Refining a helical minibinder against a halobacterial DUF7344 protein

A phenylalanine stood out on a threonine-rich helix near the start of the target, a DUF7344 domain-containing protein from Halobacteria. Its large, nonpolar ring shared the binding site with a second phenylalanine and a pair of prolines from later in the chain. All structures and binding outcomes described here were computed, and none was measured.

Target sequence: MTETTGAVTDAFTALTDPVRRYVLYYLTNQEAPVSFDSLTTQAAAWDTDSEPDAVDDETLAEVRTALYHVHLPKLADLGVITYEANPGEIALTDDTDSLDPFLEPARQADLGTGTPTEQV

Starting binder: SDEEFRRRILEMKRRALELADRDPEGAAEILREISKNYDSDSRRQKEVVSKAILELAVEIGRRLAAR

In silico complex, binder last:
């Protein structure tokens, strides 16, 4: 690496992997820390374009392994989440301001126009 | 027009990618300018902006990681 990482480059690095993006999308819709299990299930559902209760066990295991070993540690190292292995709570940090203008547009591109016309 | 809008957004994306390696803060500034266009009434225009933002952010991140 010939460039030093800063807040801007950390923000872009967080967004390079689809599963890391799913983590951020999920957390921005929550006002409290989320559990590792609930995060894994929703991320796996988005990764396969499935409902949470329809995700197969192989996909859950793959996403769980990737989150545990790679993506959550990476997001914590970048300063965008807090990750407490015990009791297994994950939350956004205050340092996500650099991502604010990008997260909703990115979510729309990744997950489609996921706003039903009938929502109130 | 939607075609002129799309061309303008894609030109901004190209400019940001040219800066990504040597001036990532400059690339991020262009990305912020692109994001100001997200508040369009046009679904088609919102889709153009959303796709440009995602693709640009991912590609900038990949280039920075590869350095």

The binder's second and third helices lay across the target's Phe12, Phe102 and Pro105. Each round made replacements in the template, meaning the best binder so far, and compared the variant with it. Replaced residues always belonged to the binder.

When isoleucine in place of Leu31 and methionine in place of Leu64 were modeled, the complex was destabilized. Ile31, on the second helix, still touched the target's Phe12 and Phe102. Met64, on the third, kept the target's Thr9 and added Phe12, while the binder's Arg32 lost Phe102. These contacts did not clearly explain the decline.

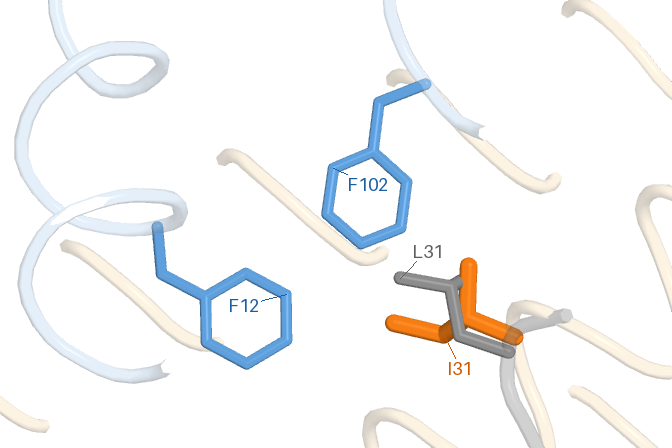
Isoleucine in place of Leu31 beside the target's Phe12 and Phe102, with the old side chain gray, the new one orange and target residues blue. In every panel, a dashed line is a polar contact in that particular model; only those that persist from model to model count as bonds in the text.

Under glutamine in place of Glu47, phenylalanine in place of Ser50 and histidine in place of Arg67, predicted binding was far worse, and no reliable pose emerged. Glu47 had only grazed the target, and Arg67, at the binder's tip, had no steady partner. Ser50, on the third helix, had sat against the target's Pro105 and Ala109 and hydrogen-bonded to the Pro105 backbone. A phenyl ring could not make that bond and may not have fitted.

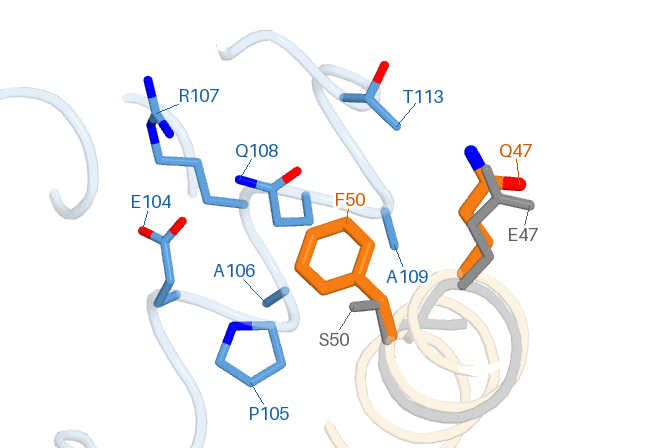
Phenylalanine in place of Ser50 and glutamine in place of Glu47, laid onto the template's pose near the target's Pro105, Ala109 and Thr113.

As long as leucine in place of Pro24, valine in place of Ser50 and tyrosine in place of Ile53 were included, the binder was expected to fall far short of the template. It could not be placed with confidence. Pro24 had rested on the target's Thr9, and Ile53 on its Phe102 and Pro105. Crowding by tyrosine or loss of the serine hydroxyl could have been responsible.

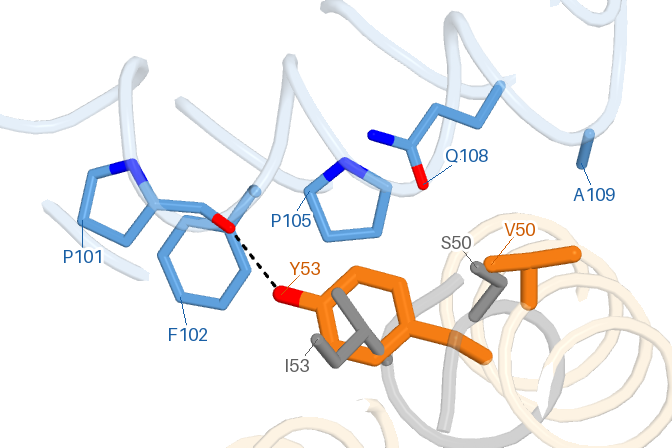
Tyrosine in place of Ile53 and valine in place of Ser50, with the target's Phe102, Pro105 and Ala109.

When tryptophan in place of Tyr38, proline in place of Ser50 and isoleucine in place of Leu54 were modeled, the complex was less stable. Trp38 kept the tyrosine's contacts with the target's Glu104, Pro105 and Gln108. Pro50 stayed in position but lost the hydrogen bond, and Ile54 no longer reached the target's Asp110. Either loss may have mattered, as may proline's tendency to strain a helix.

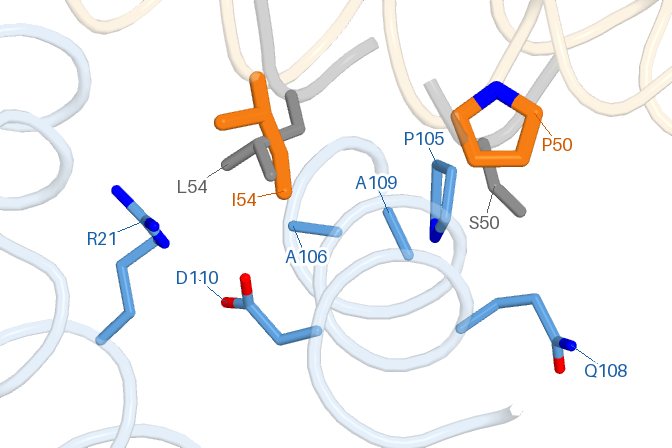
Isoleucine in place of Leu54 and proline in place of Ser50, with the target's Arg21, Pro105, Ala109 and Asp110.

Under valine in place of Ala57 and lysine in place of Leu64, both on the third helix, predicted binding was better. Alanine had touched only the target's Phe12, whereas valine also reached Leu15 and Phe102, apparently filling a hydrophobic hollow. Lys64 hydrogen-bonded to the target's Thr9 and formed a salt bridge with its Asp10. The binder's Arg62 gained the target's Thr16, though the second helix shed some contacts. Either replacement could have driven the gain, and this variant became the template.

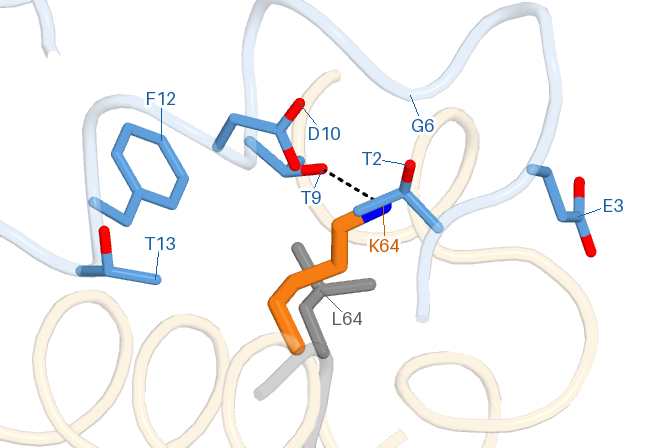
Lysine in place of Leu64, with the target's Thr9, Asp10 and Thr13.

As long as glutamate in place of Ser50 and threonine in place of Ile60 were included, the binder was predicted to underperform the template badly, with no dependable pose. Glutamate put a long, charged side chain where serine had bonded to a backbone carbonyl. Threonine offered less nonpolar surface where Ile60 had covered the target's Thr9 and Phe12. Both were plausible liabilities.

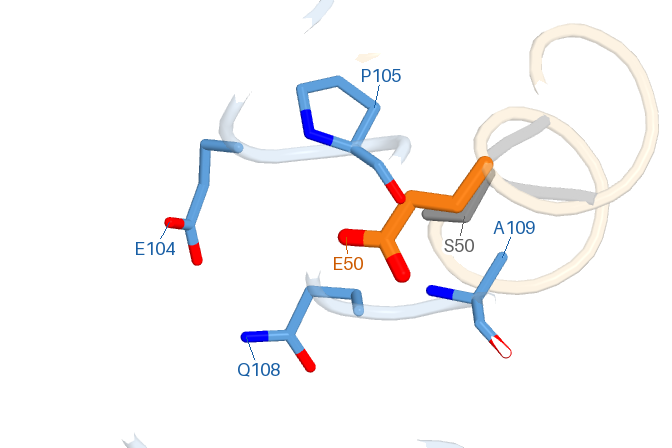
Glutamate in place of Ser50, laid onto the template's pose beside the target's Glu104, Pro105, Gln108 and Ala109.

When isoleucine in place of Leu31 and threonine in place of Lys64 were modeled, the complex was destabilized. Thr64 still touched the target's Thr9 but lost the hydrogen bond to it and the salt bridge with Asp10. Ile31 again met both target phenylalanines, yet it had now appeared in two weaker variants. Its branching next to the backbone may have suited the helix less well than leucine's shape.

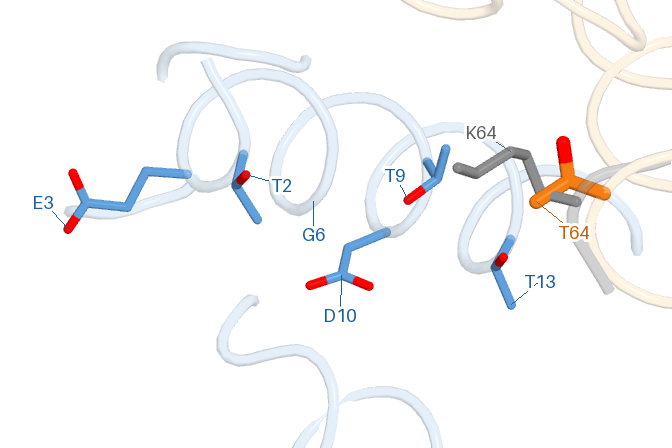
Threonine in place of Lys64, with the target's Thr9, Asp10 and Thr13.

Under arginine in place of Glu25 and phenylalanine in place of Tyr38, both on the second helix, predicted binding was essentially unaffected, and the template stayed. Arg25 touched the target's Thr5 just as glutamate had, despite the reversed charge. Phe38 kept the target's Glu104 and Pro105 and added Gln108, suggesting that the tyrosine hydroxyl contributed little.

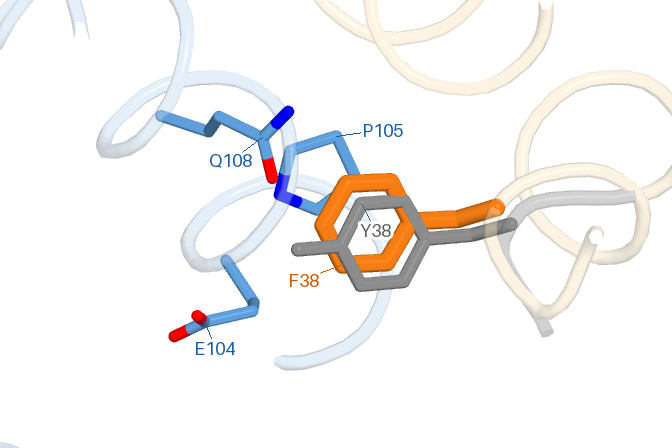
Phenylalanine in place of Tyr38, with the target's Glu104, Pro105 and Gln108.

As long as leucine in place of Pro24 and serine in place of Gly61 were included, the binder was expected to trail the template by a wide margin. Its position on the target became uncertain. Pro24 had brushed the target's Thr9, and Gly61 its Phe12, Thr13 and Thr16. Glycine may have let the third helix approach closely, although Leu24 had also featured in an earlier steep decline.

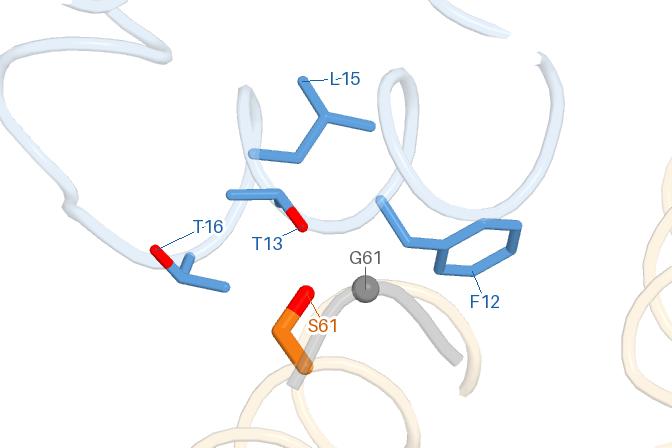
Serine in place of Gly61, with the target's Phe12, Thr13, Leu15 and Thr16.

When valine in place of Arg32, tyrosine in place of Leu54 and histidine in place of Val58 were modeled, the complex was greatly destabilized and had no trustworthy pose. Leu54 had nestled among the target's Arg21, Ala106, Ala109 and Asp110, while Arg32 and Val58 had made only glancing contact. Two rings on neighboring turns of the third helix may have been too bulky.

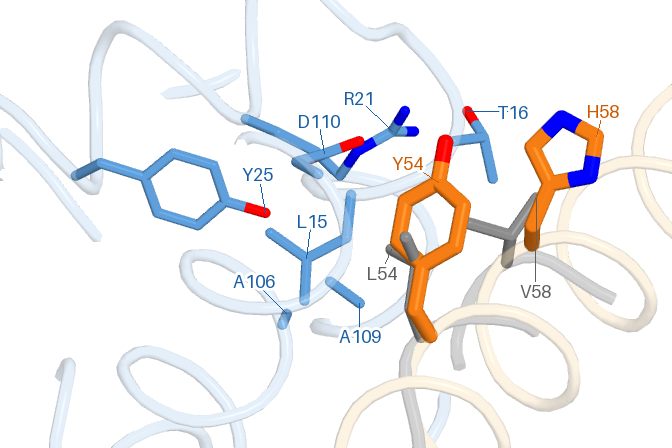
Tyrosine in place of Leu54 and histidine in place of Val58, laid onto the template's pose near the target's Thr16, Arg21, Ala106 and Asp110.

Under glutamine in place of Glu25, isoleucine in place of Leu54 and phenylalanine in place of Val57, predicted binding was much worse. Gln25 gained a hydrogen bond to the target's Thr5, and Phe57 extended to its Thr16, but Ile54 lost Asp110 and the whole binder shifted. The binder's Ile53 left the target's Phe102, and Lys64 lost its hydrogen bond. The ring at position 57 may have overfilled the hollow, gaining contacts at its neighbors' expense.

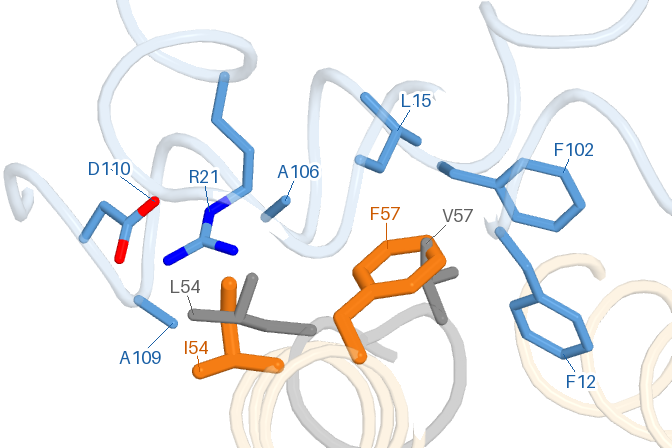
Isoleucine in place of Leu54 and phenylalanine in place of Val57, with the target's Phe12, Leu15, Arg21 and Phe102.

As long as tryptophan in place of Arg32 and leucine in place of Val58 were included, the binder was predicted to do far worse than the template, and no convincing pose was found. Arg32 had skimmed the target's Val8 and Phe102, and Val58 its Leu15, Thr16 and Arg21. Such light contact evidently did not guarantee room for larger side chains.

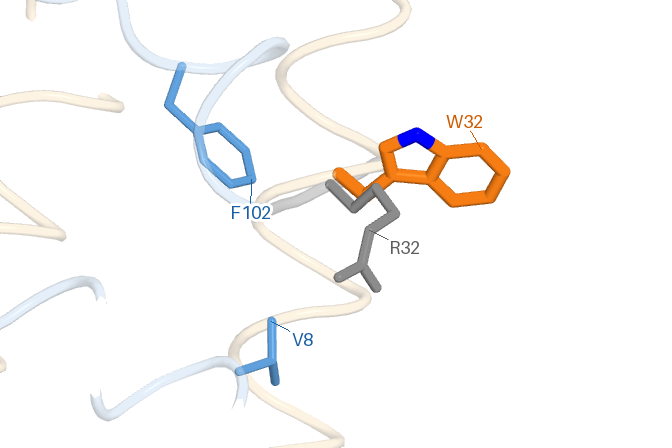
Tryptophan in place of Arg32, laid onto the template's pose beside the target's Val8 and Phe102.

When threonine in place of Val57 and histidine in place of Arg67 were modeled, the complex was severely destabilized and lacked a reliable pose. Threonine resembles valine in shape but would have set a hydroxyl among the target's nonpolar Phe12, Leu15 and Phe102. That seemed the likelier cause, since Arg67 had no steady contact, but His67 had accompanied another large decline and could not be cleared.

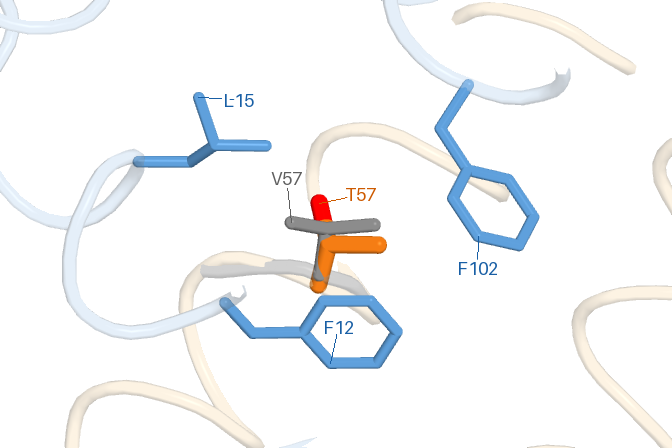
Threonine in place of Val57, laid onto the template's pose among the target's Phe12, Leu15 and Phe102.

Under alanine in place of Leu31 and valine in place of Ser35, a turn apart on the second helix, predicted binding improved. Ala31 gave up the target's Phe12 but kept Phe102. Serine had touched only Phe102, whereas Val35 also met the target's Pro101 and Pro105. A compact nonpolar side chain plausibly suited those three rings better than a hydroxyl did. Both replacements passed into the new template.

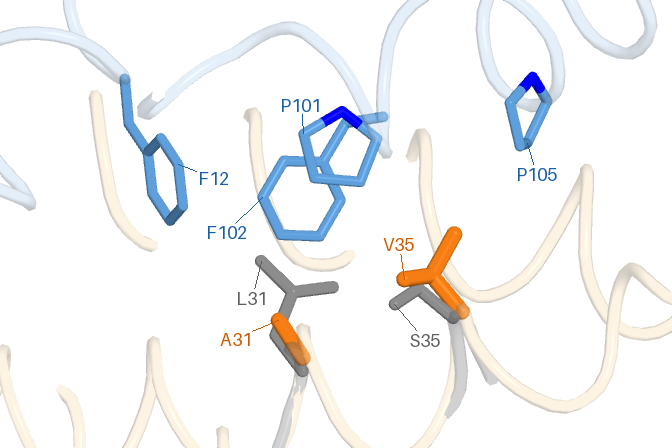
Valine in place of Ser35 and alanine in place of Leu31, with the target's Phe12, Pro101, Phe102 and Pro105.

As long as serine in place of Pro24, arginine in place of Glu25 and isoleucine in place of Val35 were included, the binder was expected to underperform the template. Ser24 still touched the target's Thr9, while Arg25 lost the faint contacts of glutamate. Ile35 kept the target's Pro101 and Phe102 but missed Pro105, so the larger side chain may have fitted less neatly.

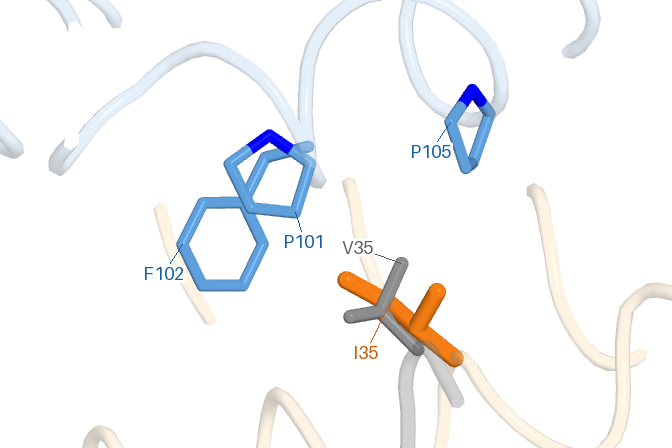
Isoleucine in place of Val35, with the target's Pro101, Phe102 and Pro105.

When lysine in place of Arg6 and leucine in place of Ala31 were modeled, the complex was strongly destabilized, and its pose was left in doubt. Arg6, on the first helix, had no steady contact with the target. Ala31 had touched the target's Phe102, and leucine had occupied that position in earlier templates. The contacts did not account for so large a drop.

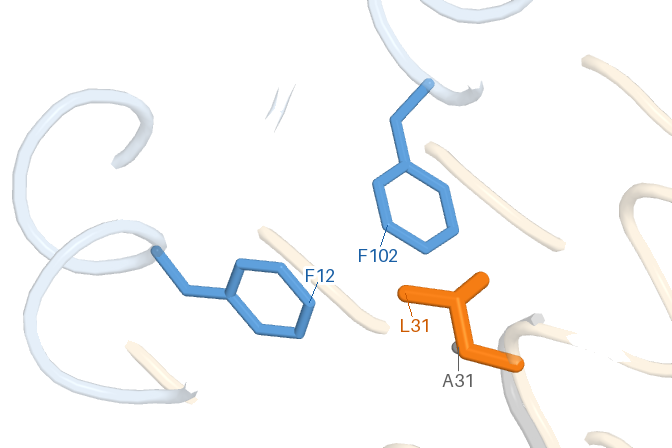
Leucine in place of Ala31, laid onto the template's pose beside the target's Phe12 and Phe102.

Under glycine in place of Pro24 and alanine in place of Val58, predicted binding was about the same, and the template was kept. Gly24 only brushed the target's Thr9, where proline had sat firmly. Ala58 still grazed the target's Leu15 and Thr16 but no longer Arg21. Both positions appeared to tolerate smaller residues.

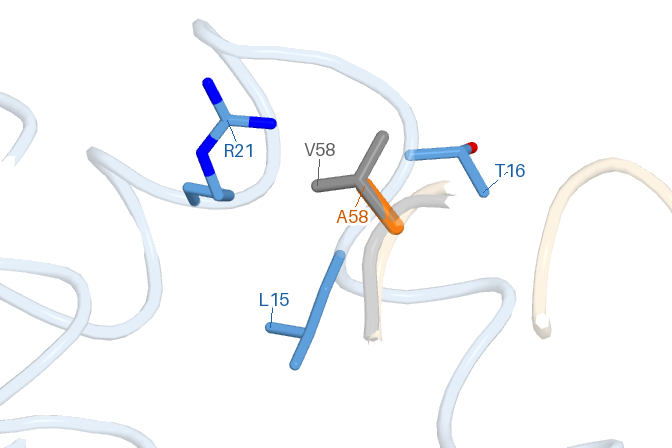
Alanine in place of Val58, with the target's Leu15, Thr16 and Arg21.

As long as isoleucine in place of Val35 and aspartate in place of Val58 were included, the binder was predicted to lag far behind the template. Asp58 formed a salt bridge with the target's Arg21, but the pose shifted and Ile35 again missed the target's Pro105. The binder's Pro24, Ile53 and Leu54 lost the target's Thr9, Phe102 and Ala106, respectively. The charge pair and some new contacts on the second helix apparently could not repay the disturbed fit.

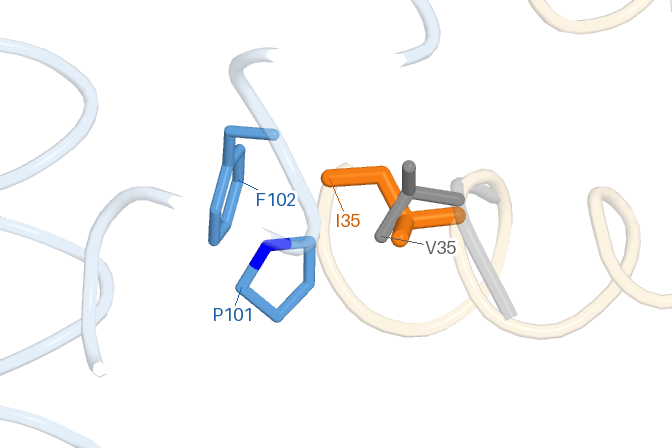
Isoleucine in place of Val35 beside the target's Pro101 and Phe102, with the old binder laid onto the new pose.

When leucine in place of Ala31, tyrosine in place of Asp41 and alanine in place of Lys64 were modeled, the complex was stabilized, and the variant became the template. Leu31 regained the target's Phe12 alongside Phe102, and the binder's Pro24 and Glu25 picked up the target's Ala7 and Val8. Position 41, in a loop, had no steady contact before or after. Ala64 gave up the salt bridge with the target's Asp10, and Val35 lost its Pro105. Renewed coverage of Phe12 may have helped, but the same leucine had fared badly alongside Lys6, so the cause remained unclear.

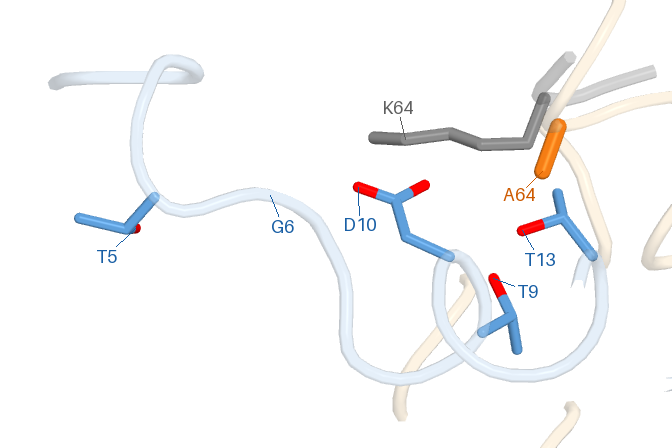
Alanine in place of Lys64, with the target's Thr9, Asp10 and Thr13.

This last template was the best design overall, with a confidently modeled interface and far better predicted binding than the start. It differed from the starting binder in carrying Val35, Tyr41, Val57 and Ala64.

Final binder: SDEEFRRRILEMKRRALELADRDPEGAAEILREIVKNYDSYSRRQKEVVSKAILELVVEIGRRAAAR

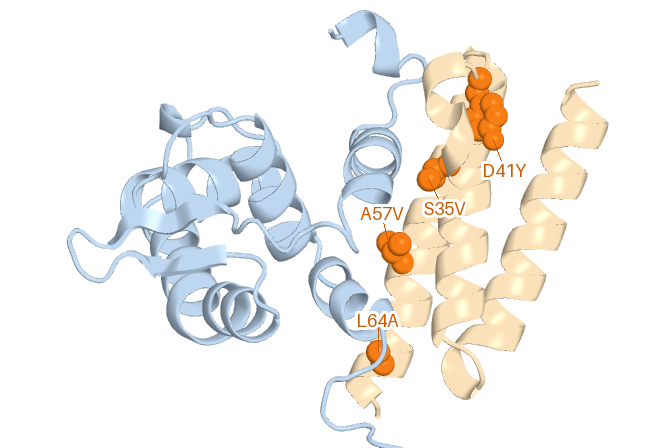
The whole final complex, with the target pale blue, the binder pale orange and side chains that differ from the start shown as orange spheres.

The predictions favored a closely fitted nonpolar surface over the target's Phe12, Leu15, Phe102 and Pro105, supplied by the binder's Leu31, Val35, Ile53, Val57 and Ile60. Valine appeared to be the best size tried at positions 35 and 57. Beside this core, the favored designs kept Ser50 for its hydrogen bond to the target's Pro105 backbone, Leu54 against the target's Arg21, Ala106 and Ala109, and an aromatic ring at position 38. Positions 58 and 61 seemed to need small residues. Position 64 did not require a salt bridge, and in the final model the binder's Arg67 paired with the target's Asp10 instead.

The predictions argued against replacing Ser50 or Arg32, against leucine at position 24, against isoleucine at 31, 35 or 54, against aromatic rings at 53, 54 or 57, against threonine at 57 or 60, and against added bulk or charge at 58. Because every round combined replacements, these preferences were inferences, firmest where the same pattern recurred.